The target is the intracellular proteinase inhibitor from Natrialbaceae, possibly one domain of it.

Target sequence: MHRRRVLERASFGALLGLAGCLGENNTADDPSDTESTASMDDTESAIPDIDAQSCPPYETDHDRVVCSHTVDPDSATVFLEPSPRRSTVVDGTPESEVTLTLHNRSDSELTFNPYSWQLRSDSGSGWRELQQDRAGNGTLTVSAGETHTWSLVDAVTAVREEPDLDPGLYAMELTVPDPERESDRIACIALVRLEAGEESETDERA

Starting binder, a 70-residue minibinder: SVREEIAKLAVQFREVAAYIDRNVKNPDYRRRFEDLLRAWEEAMASGATLRKLNDIYDWLVILKLAVQKQ

The two are predicted to dock like this:
């Protein structure tokens, strides 16, 4: 048998150090919060910009990653498309409908768990995993040349009992089999930026 | 609770793993199965999140589908 799958092993075993490399252990007592905020004045744009992000935007153990903000739709075979990629939130709910569409432009059908979203957010201090308190199970087959669409809220609800979203930059990650490599996965990442909807927060007699 | 969800997932993982163990014939699928078992045990030992464990489980289910078609 060939042991040429170092990346697969690194995906599960060697990259468990990825969890140990998270800044969460190092950020618990970050003394930089002693910095004076009075001198800045301009904090409303702390949410990172979509187009400034790398792909992947955070550390990942996947060999192949396709990101919505860098993908070339003319050459990509499998990718996620958010629409719109920017919106506002009021009381944890997006004000406009945000959808996520998986495009299967390959010659093969894709069969995967359509509920297995992995969520991260960055509100200005780095990427954080959102806590997942649901495990969605199921299978979906998307035929060659077809698409499948989720609402953002449904995707979040599949993995979180409380689907409320604060303002932030969100990465919606879904992993599908690689149609070109039998034993590999593609991690598909969609970036959606949610800002506070100030005017929508005031339902008081405006 | 997350702990209860992890316990349920572990039962499902063992059931799917038992199916694969009984039915796998392809040596490459056998290797992938063994790798997933190791990943699961390491994740459980390190106290991994529900998200991480569910990711490993999803790969096991995909492997089961491949075993059914082998």
């Amino acid at each position: 048998m060939h042991r040429r799958r170092v990346l697969e092993r690194a995906s599960f075993g060697a990259l468990l150090g990825l969890a140990g490399c998270l800044g969460e252990n190092n950020t618990a007592d970050d003394p930089s919060d002693t910095e004076s905020t009075a001198s800045m004045d301009d904090t409303e744009s702390a949410i990172p910009d979509i187009d400034a992000q790398s792909c992947p935007p955070y550390e990942t153990d996947h060999d192949r990653v396709v990101c919505s903000h860098t993908v070339d739709p003319d050459s990509a075979t499998v990718f996620l498309e958010p629409s719109p990629r920017r919106s506002t939130v009021v009381d944890g709910t997006p004000e406009s409908e945000v959808t996520l569409t998986l495009h299967n432009r390959s010659d093969s059908e894709l069969t995967f768990n359509p509920y297995s979203w992995q969520l991260r957010s960055d509100s200005g201090s780095g990427w954080r995993e959102l806590q997942q308190d649901r495990a969605g199970n199921g299978t979906l087959t998307v035929s060659a040349g077809e698409t499948h669409t989720w609402s953002l809220v449904d995707a979040v609800t599949a993995v979180r009992e409380e689907p409320d979203l604060d303002p932030g930059l969100y990465a919606m990650e879904l992993t599908v089999p690689d149609p070109e490599r039998e034993s590999d996965r593609i991690a598909c990442i969609a970036l959606v930026r949610l800002e506070a909807g100030e005017e929508s927060e005031t339902d008081e007699r405006a | 609770s997350v702990r209860e969800e992890i316990a349920k997932l572990a039962v499902q993982f063992r059931e799917v793993a038992a199916y694969i163990d009984r039915n796998v014939k392809n040596p490459d699928y056998r290797r992938r199965f063994e790798d997933l078992l190791r990943a699961w045990e390491e994740a459980m030992a390190s106290g991994a999140t529900l998200r991480k464990l569910n990711d490993i489980y999803d790969w096991l289910v995909i492997l089961k589908l491949a075993v059914q078609k082998q």

Every structure and every binding effect described here is computed from predicted models; none of it has been measured.

The first round pairs W59R with A66K, both on helix 3 of the binder. W59 rests against D184 and R185 of the target, while A66 has no lasting contact. Here's my read on W59R with A66K: probably a gain in affinity, and a plain one. K66 now forms a salt bridge with the target's E182, and the binder's R32, on helix 2, picks up one to the same residue. R59 still lies against R185 despite the matching charge. The likely benefit is basic side chains gathering around an acidic residue, though the pair can't be split into separate contributions. The working design now carries R59 and K66.

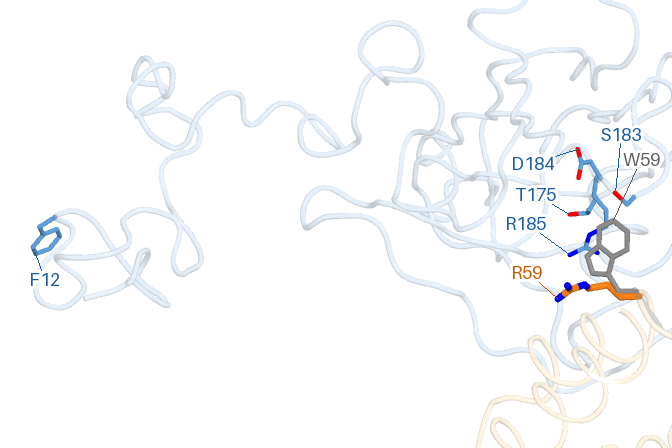
Close-up of W59R, with the old side chain in gray, the new one in orange and target residues, including D184 and R185, in blue. Throughout, dashed lines are the polar contacts of just the one model drawn; the description keeps to bonds found in a majority of the models.

Next come R32L and R59D. R32 holds its salt bridge to E182 from helix 2, and R59 sits against R185, like charge beside like. The double variant is thought to leave this binder less able to bind the target. D59 does gain a salt bridge with R185, but D55 on the binder loses its own to that same arginine, and L32 touches nothing steadily. K66 also lets go of E182. An uncharged leucine can't pair with an acid, which probably explains part of the loss. The working design stands.

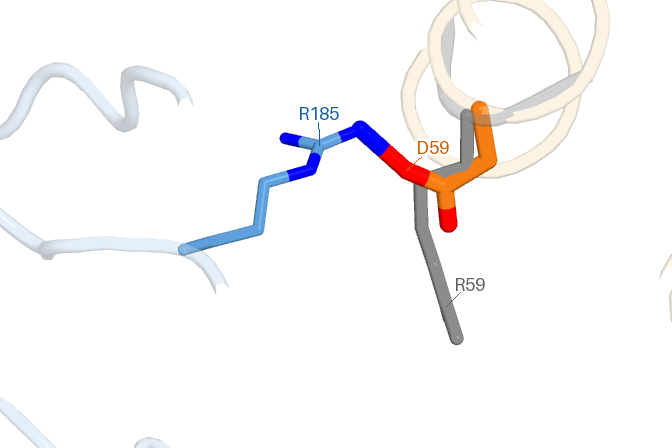
Close-up of R59D beside the target's R185.

The third round tries Y29F and R59E. Y29, on helix 2, hydrogen-bonds to the target's E182; R59 is still packed against R185. Predicted binding to the target under this pair is badly impaired. E59 makes the salt bridge to R185 that charge alone would recommend, yet F29 has no steady contact and R32 loses its bridge to E182. Phenylalanine lacks the hydroxyl that tyrosine uses for hydrogen bonding, a plausible part of the cost. The edits are dropped.

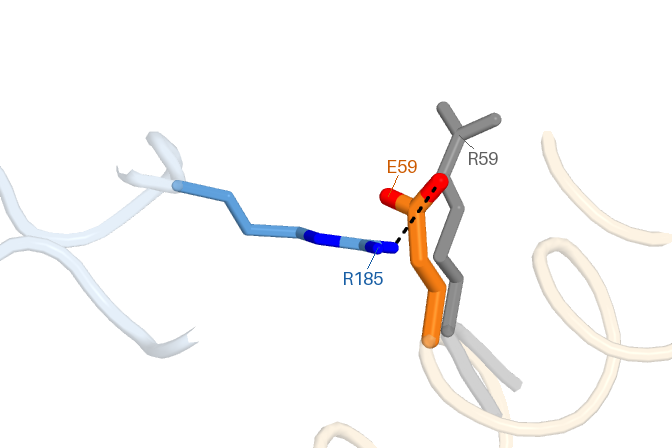
Close-up of R59E beside the target's R185.

Y29F returns, this time with R51S. R51 is on helix 3, where it hydrogen-bonds to Q118 and lies across Q118 and Q132 of the target. If this binder is edited by Y29F and R51S, it will, by prediction, bind the target less strongly. F29 again finds no partner, S51 only grazes the two glutamines, and the whole binder settles in a somewhat different position. Serine is probably too short to replace arginine's reach, but the shared round leaves the blame undivided. R51 and Y29 stay.

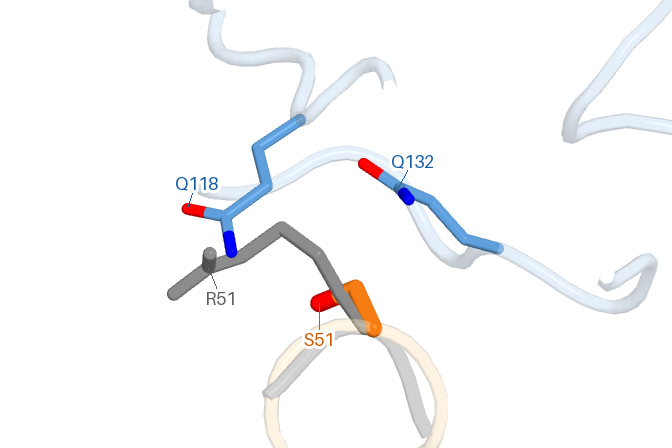
Close-up of R51S near the target's Q118 and Q132, with the old binder laid onto the new pose.

Two conservative substitutions follow near the end of helix 3: I62V and L65I. I62 packs against T111, in a strand of the target, and L65 makes only slight contact there. If both were made, binding of this binder to the target would probably be compromised. V62 keeps just a trace of the T111 contact and I65 keeps none. Valine is smaller than isoleucine, so a thinner greasy contact is a reasonable guess at the cause. The working design is unchanged.

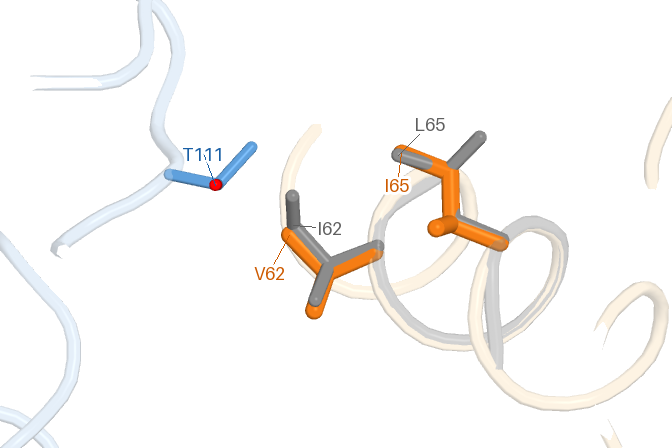
Close-up of I62V and L65I near the target's T111, with the old binder laid onto the new pose.

The sixth round combines R32K with D55V. R32 bridges to E182, and D55 bridges to R185 from helix 3. On the matter of R32K with D55V, predicted binding suffers heavily: the model can't settle on a reliable placement for the binder, so there are no new contacts to read. Lysine keeps the positive charge at 32, whereas valine gives up the negative charge facing R185, which makes D55V the likelier culprit, though this is not isolated. Both originals remain.

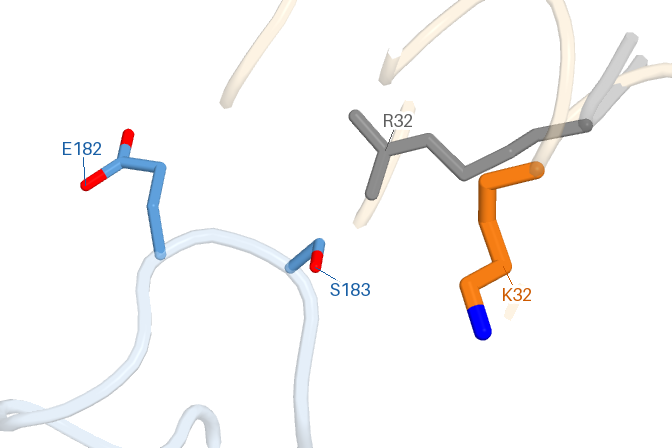
Close-up of R32K near the target's E182 and S183.

N54Q and V61Y come next, both on helix 3. N54 packs on A135, in a target loop, and V61 has no steady contact. Here's my read on N54Q with V61Y: probably a gain in affinity. Q54 reaches a backbone hydrogen bond at G136, and Y61 both packs on and hydrogen-bonds to T139. Elsewhere, the binder's E5, on helix 1, now packs on R134 and hydrogen-bonds to the backbone of A135. Longer polar side chains plausibly suit this loop, with the credit shared. Q54 and Y61 join the working design.

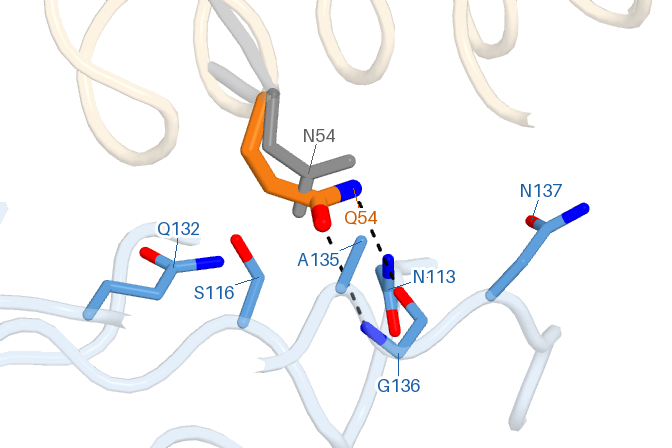
Close-up of N54Q near the target's A135, G136 and N137.

D58E is tried with K66Y. D58, on helix 3, hydrogen-bonds to N113 and S116 and packs on N113; K66 bridges to E182 and hydrogen-bonds to its backbone. The double variant is thought to leave this binder far less able to bind the target. E58 keeps N113 but only packs on S116, while Y66 finds D178, E182 and S183 without any salt bridge. The pose moves, and R32 loses its bridge to E182. Tyrosine carries no positive charge to offer that acid, a likely contributor. D58 and K66 stay.

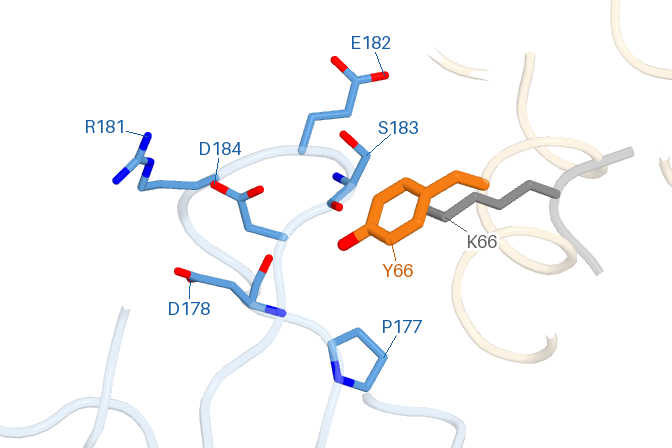
Close-up of K66Y near the target's D178, E182 and S183.

The ninth round joins V2H to Y29V. V2, at the start of helix 1, packs on D133 in a target loop, and Y29 has its hydrogen bond to E182. Predicted binding to the target under this pair is severely impaired. H2 leaves D133 and only brushes Q132, V29 touches nothing steadily, and K66 loses its packing on E182. Valine can't make tyrosine's side-chain hydrogen bond, which may account for some of the damage. Neither edit is kept.

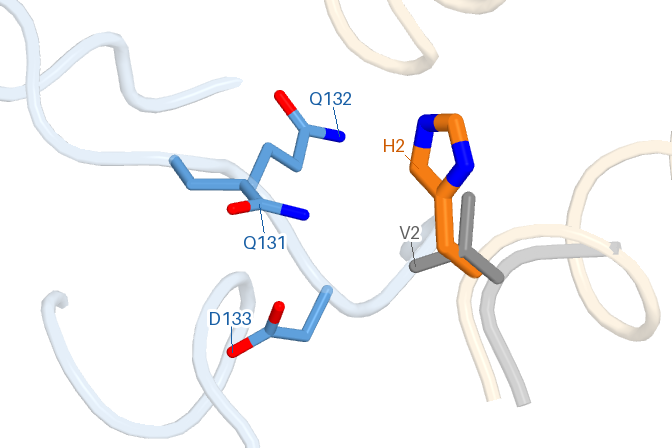
Close-up of V2H near the target's Q132 and D133.

Then V2I and R51Y. V2 still packs on D133, and R51 lies across Q118 and Q132. If this binder is edited by V2I and R51Y, it will, by prediction, bind the target much less strongly. I2 holds the D133 contact, so suspicion leans toward position 51, where Y51 shifts to W117 and Q118 and leaves Q132. Tyrosine has no positive charge and less reach than arginine, a possible reason. Y61 also loses its hydrogen bond to T139. The working design keeps V2 and R51.

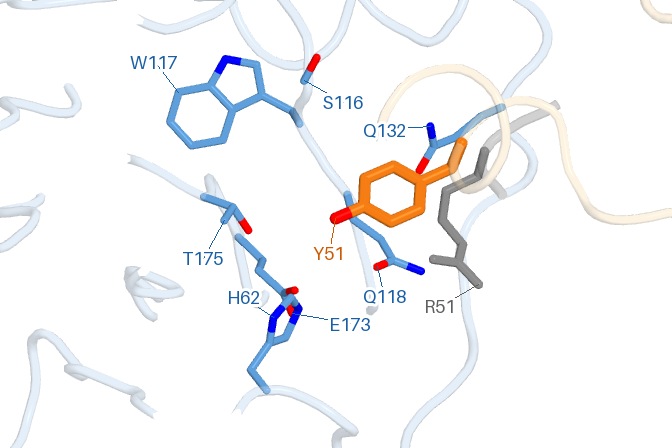
Close-up of R51Y near the target's W117, Q118 and Q132.

E5F and L50A strike the same target loop from two helices. E5 packs on R134 and hydrogen-bonds to the backbone of A135; L50, on helix 3, covers Q132, D133, R134 and A135. If both were made, binding of this binder to the target would probably be badly compromised. No dependable placement emerges, so the new side chains can't be read. Alanine is much smaller than leucine and phenylalanine has no charge to set near R134; either change could hurt. Both are set aside.

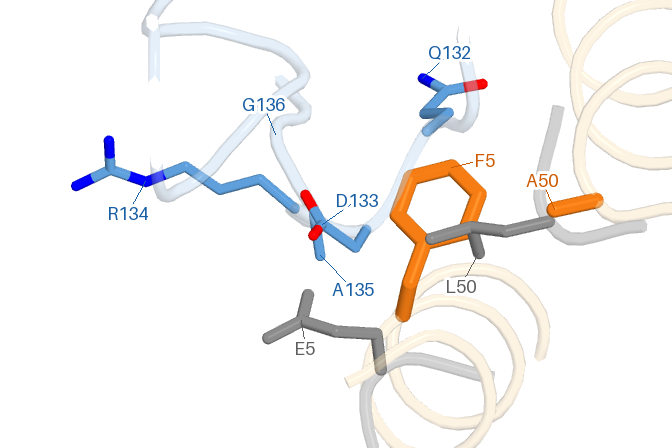
Close-up of E5F and L50A near the target's Q132, D133, R134 and A135.

R59K comes with I62P. R59 packs on R185, and I62 lightly touches T111 and F112. On the matter of this pair, predicted binding suffers. K59 still packs on R185, but P62 leaves the strand residues for a faint touch of R185. Y29 loses its hydrogen bond to E182 and D55 its bridge to R185. Proline within a helix tends to disrupt it, so I62P is the easier suspect, without proof. The working design holds.

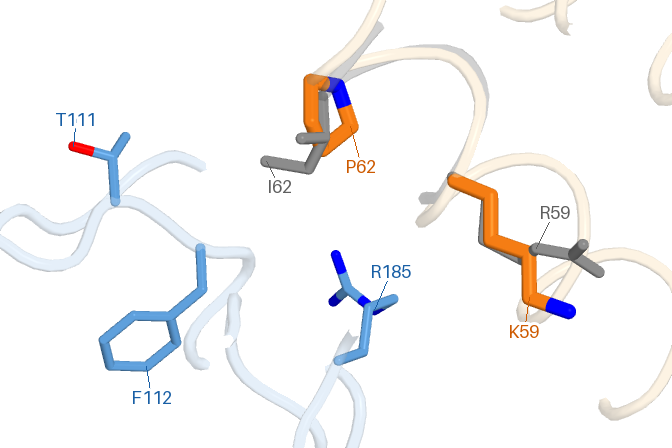
Close-up of R59K and I62P near the target's T111, F112 and R185.

R51S is tested again, now beside D58L. R51 packs on Q118 and Q132; D58 hydrogen-bonds to N113 and S116. Here's my read on R51S with D58L: probably a large loss in affinity. The model gives no trustworthy placement. Leucine can't hydrogen-bond through its side chain, and serine is far shorter than arginine, so two polar anchors are probably weakened at once. R51 and D58 remain.

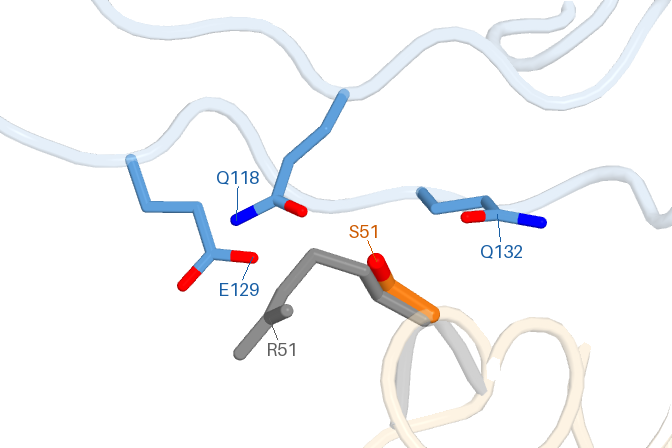
Close-up of R51S near the target's Q118, E129 and Q132, with the variant laid onto the earlier design's pose.

Q54N is paired with I62M. Q54 hydrogen-bonds to the backbone of G136, and I62 has its light touch on T111 and F112. The double variant is thought to leave this binder less able to bind the target. N54 falls back to packing on A135, while M62 packs on F112 and N113. The pose shifts, E5 loses R134 and A135, and Y29 loses E182. Asparagine is shorter than glutamine, which may explain the lost G136 contact. Neither edit carries forward.

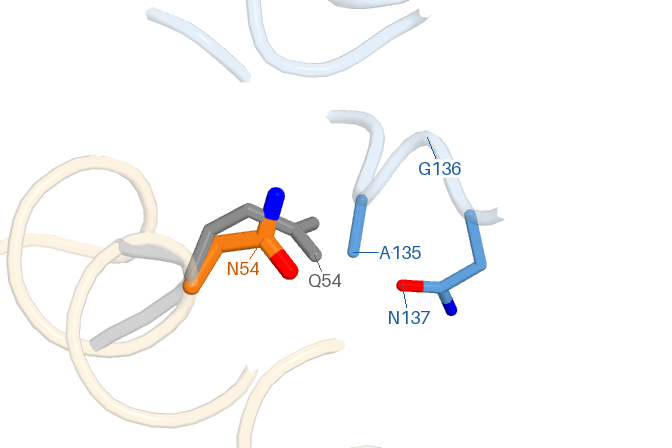
Close-up of Q54N near the target's A135, G136 and N137, with the old binder laid onto the new pose.

L65P and K66G are neighbors on helix 3. L65 packs on T111, and K66 bridges to E182. Predicted binding to the target under this pair is strongly impaired. Neither P65 nor G66 keeps a steady contact, R32 loses its bridge to E182, and Y61 no longer packs on T139. Proline and glycine both tend to weaken helices, a probable cause alongside the lost charge. L65 and K66 stay.

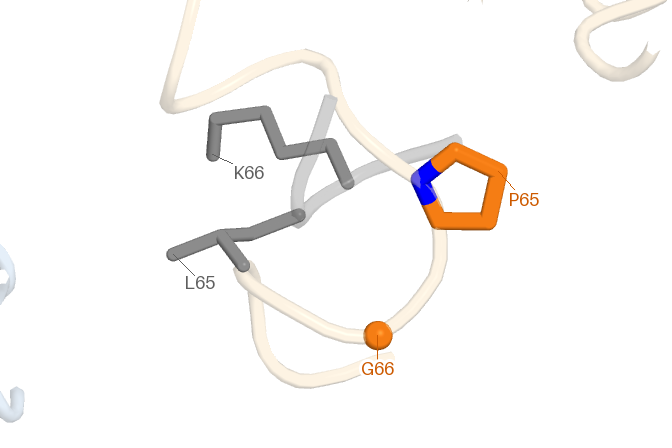
Close-up of L65P and K66G, with the old binder laid onto the new pose and no target residue close enough to be drawn.

I62M returns, this time with K64Y. I62 only skims T111 and F112, and K64 has no steady contact. If this binder is edited by I62M and K64Y, it will, by prediction, bind the target more strongly. M62 packs properly on both strand residues; Y64 still touches nothing. Some contacts disappear, namely Y29 to E182, R51 to Q132 and the Y61 hydrogen bond to T139. Methionine's long, flexible, greasy side chain plausibly suits the spot, though K64Y may contribute in ways the contacts don't show. M62 and Y64 enter the working design.

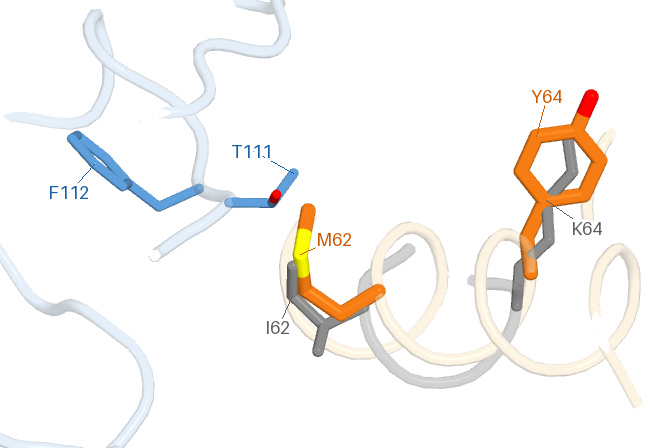
Close-up of I62M and K64Y near the target's T111 and F112.

Q12T and R51Q follow. Q12, on helix 1, hydrogen-bonds to N137; R51 hydrogen-bonds to S116, W117 and Q132 and packs on Q118. If both were made, binding of this binder to the target would probably be greatly compromised. T12 barely meets N137, and Q51 turns to L130 and Q132. Y29, Y57 and Y61 gain hydrogen bonds, but R32 loses its bridge to E182 and Q54 its bond to N137. Glutamine lacks arginine's charge and length, a likely handicap. The edits are dropped.

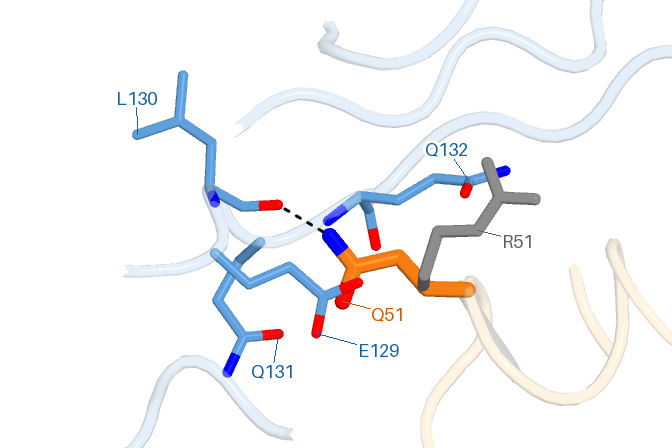
Close-up of R51Q near the target's L130 and Q132, with the old binder laid onto the new pose.

The last round combines D58Q and M62F. D58 hydrogen-bonds to N113 and S116, and M62 packs on T111 and F112. On the matter of this pair, predicted binding suffers severely. Q58 keeps S116 and adds the backbone of T175 but loses N113. F62 leaves T111 and spreads over F112, T175, V176, P177 and R185. More contact at 62 doesn't rescue the design, and the contacts alone don't settle why. Both edits are rejected.

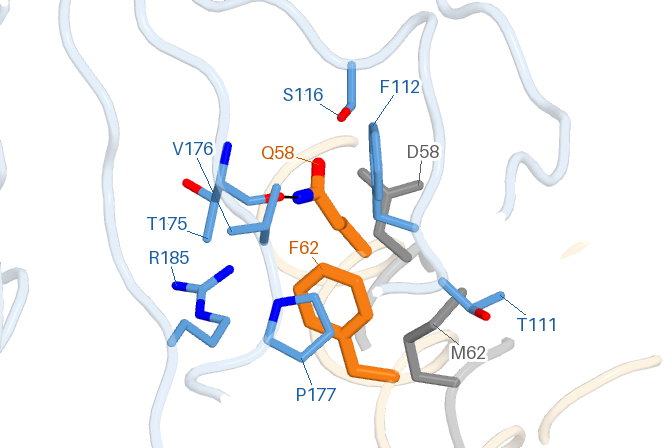
Close-up of D58Q and M62F near the target's F112, S116, T175 and R185.

The best design is therefore the one carrying W59R, A66K, N54Q, V61Y, I62M and K64Y, predicted to bind far more strongly than the start.

Final binder: SVREEIAKLAVQFREVAAYIDRNVKNPDYRRRFEDLLRAWEEAMASGATLRKLQDIYDRLYMLYLKVQKQ

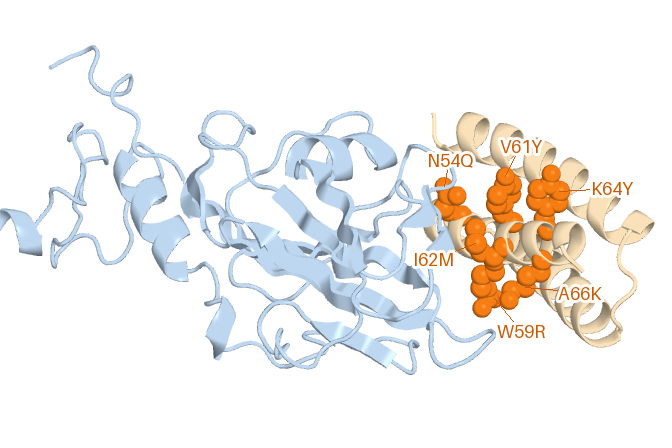
The whole final complex, with the target in pale blue, the binder in pale orange and the side chains that differ from the start as orange spheres.

What the predictions favor is a binder whose third helix does most of the work. Near the target's E182, they favor positive charge: K66 and R32 both bridge to it, and tyrosine or glycine at 66 appears only in much weaker designs. Near R185, D55 supplies the useful acid. An acid at 59 is a trap, since both D59 and E59 gain a salt bridge there and still come with losses; R59 is kept, for reasons the contacts don't explain.

For the polar stretch from N113 to Q132, the binder wants D58 and a long, basic R51. Every replacement tried at either position accompanies a loss, though always with a second edit. On the 132–137 loop, L50 offers greasy cover, V2 a small contact, and E5, Q12 and Q54 polar ones; shortening Q54 to asparagine looks unwise. Against T111 and F112, M62 seems to fit better than smaller valine, helix-breaking proline or bulky phenylalanine, although methionine also appears in one losing pair. Y29 is less certain: its replacements all accompany losses, yet the best design no longer shows its bond to E182. Because every round changes two residues, these remain leanings about single positions, not proofs.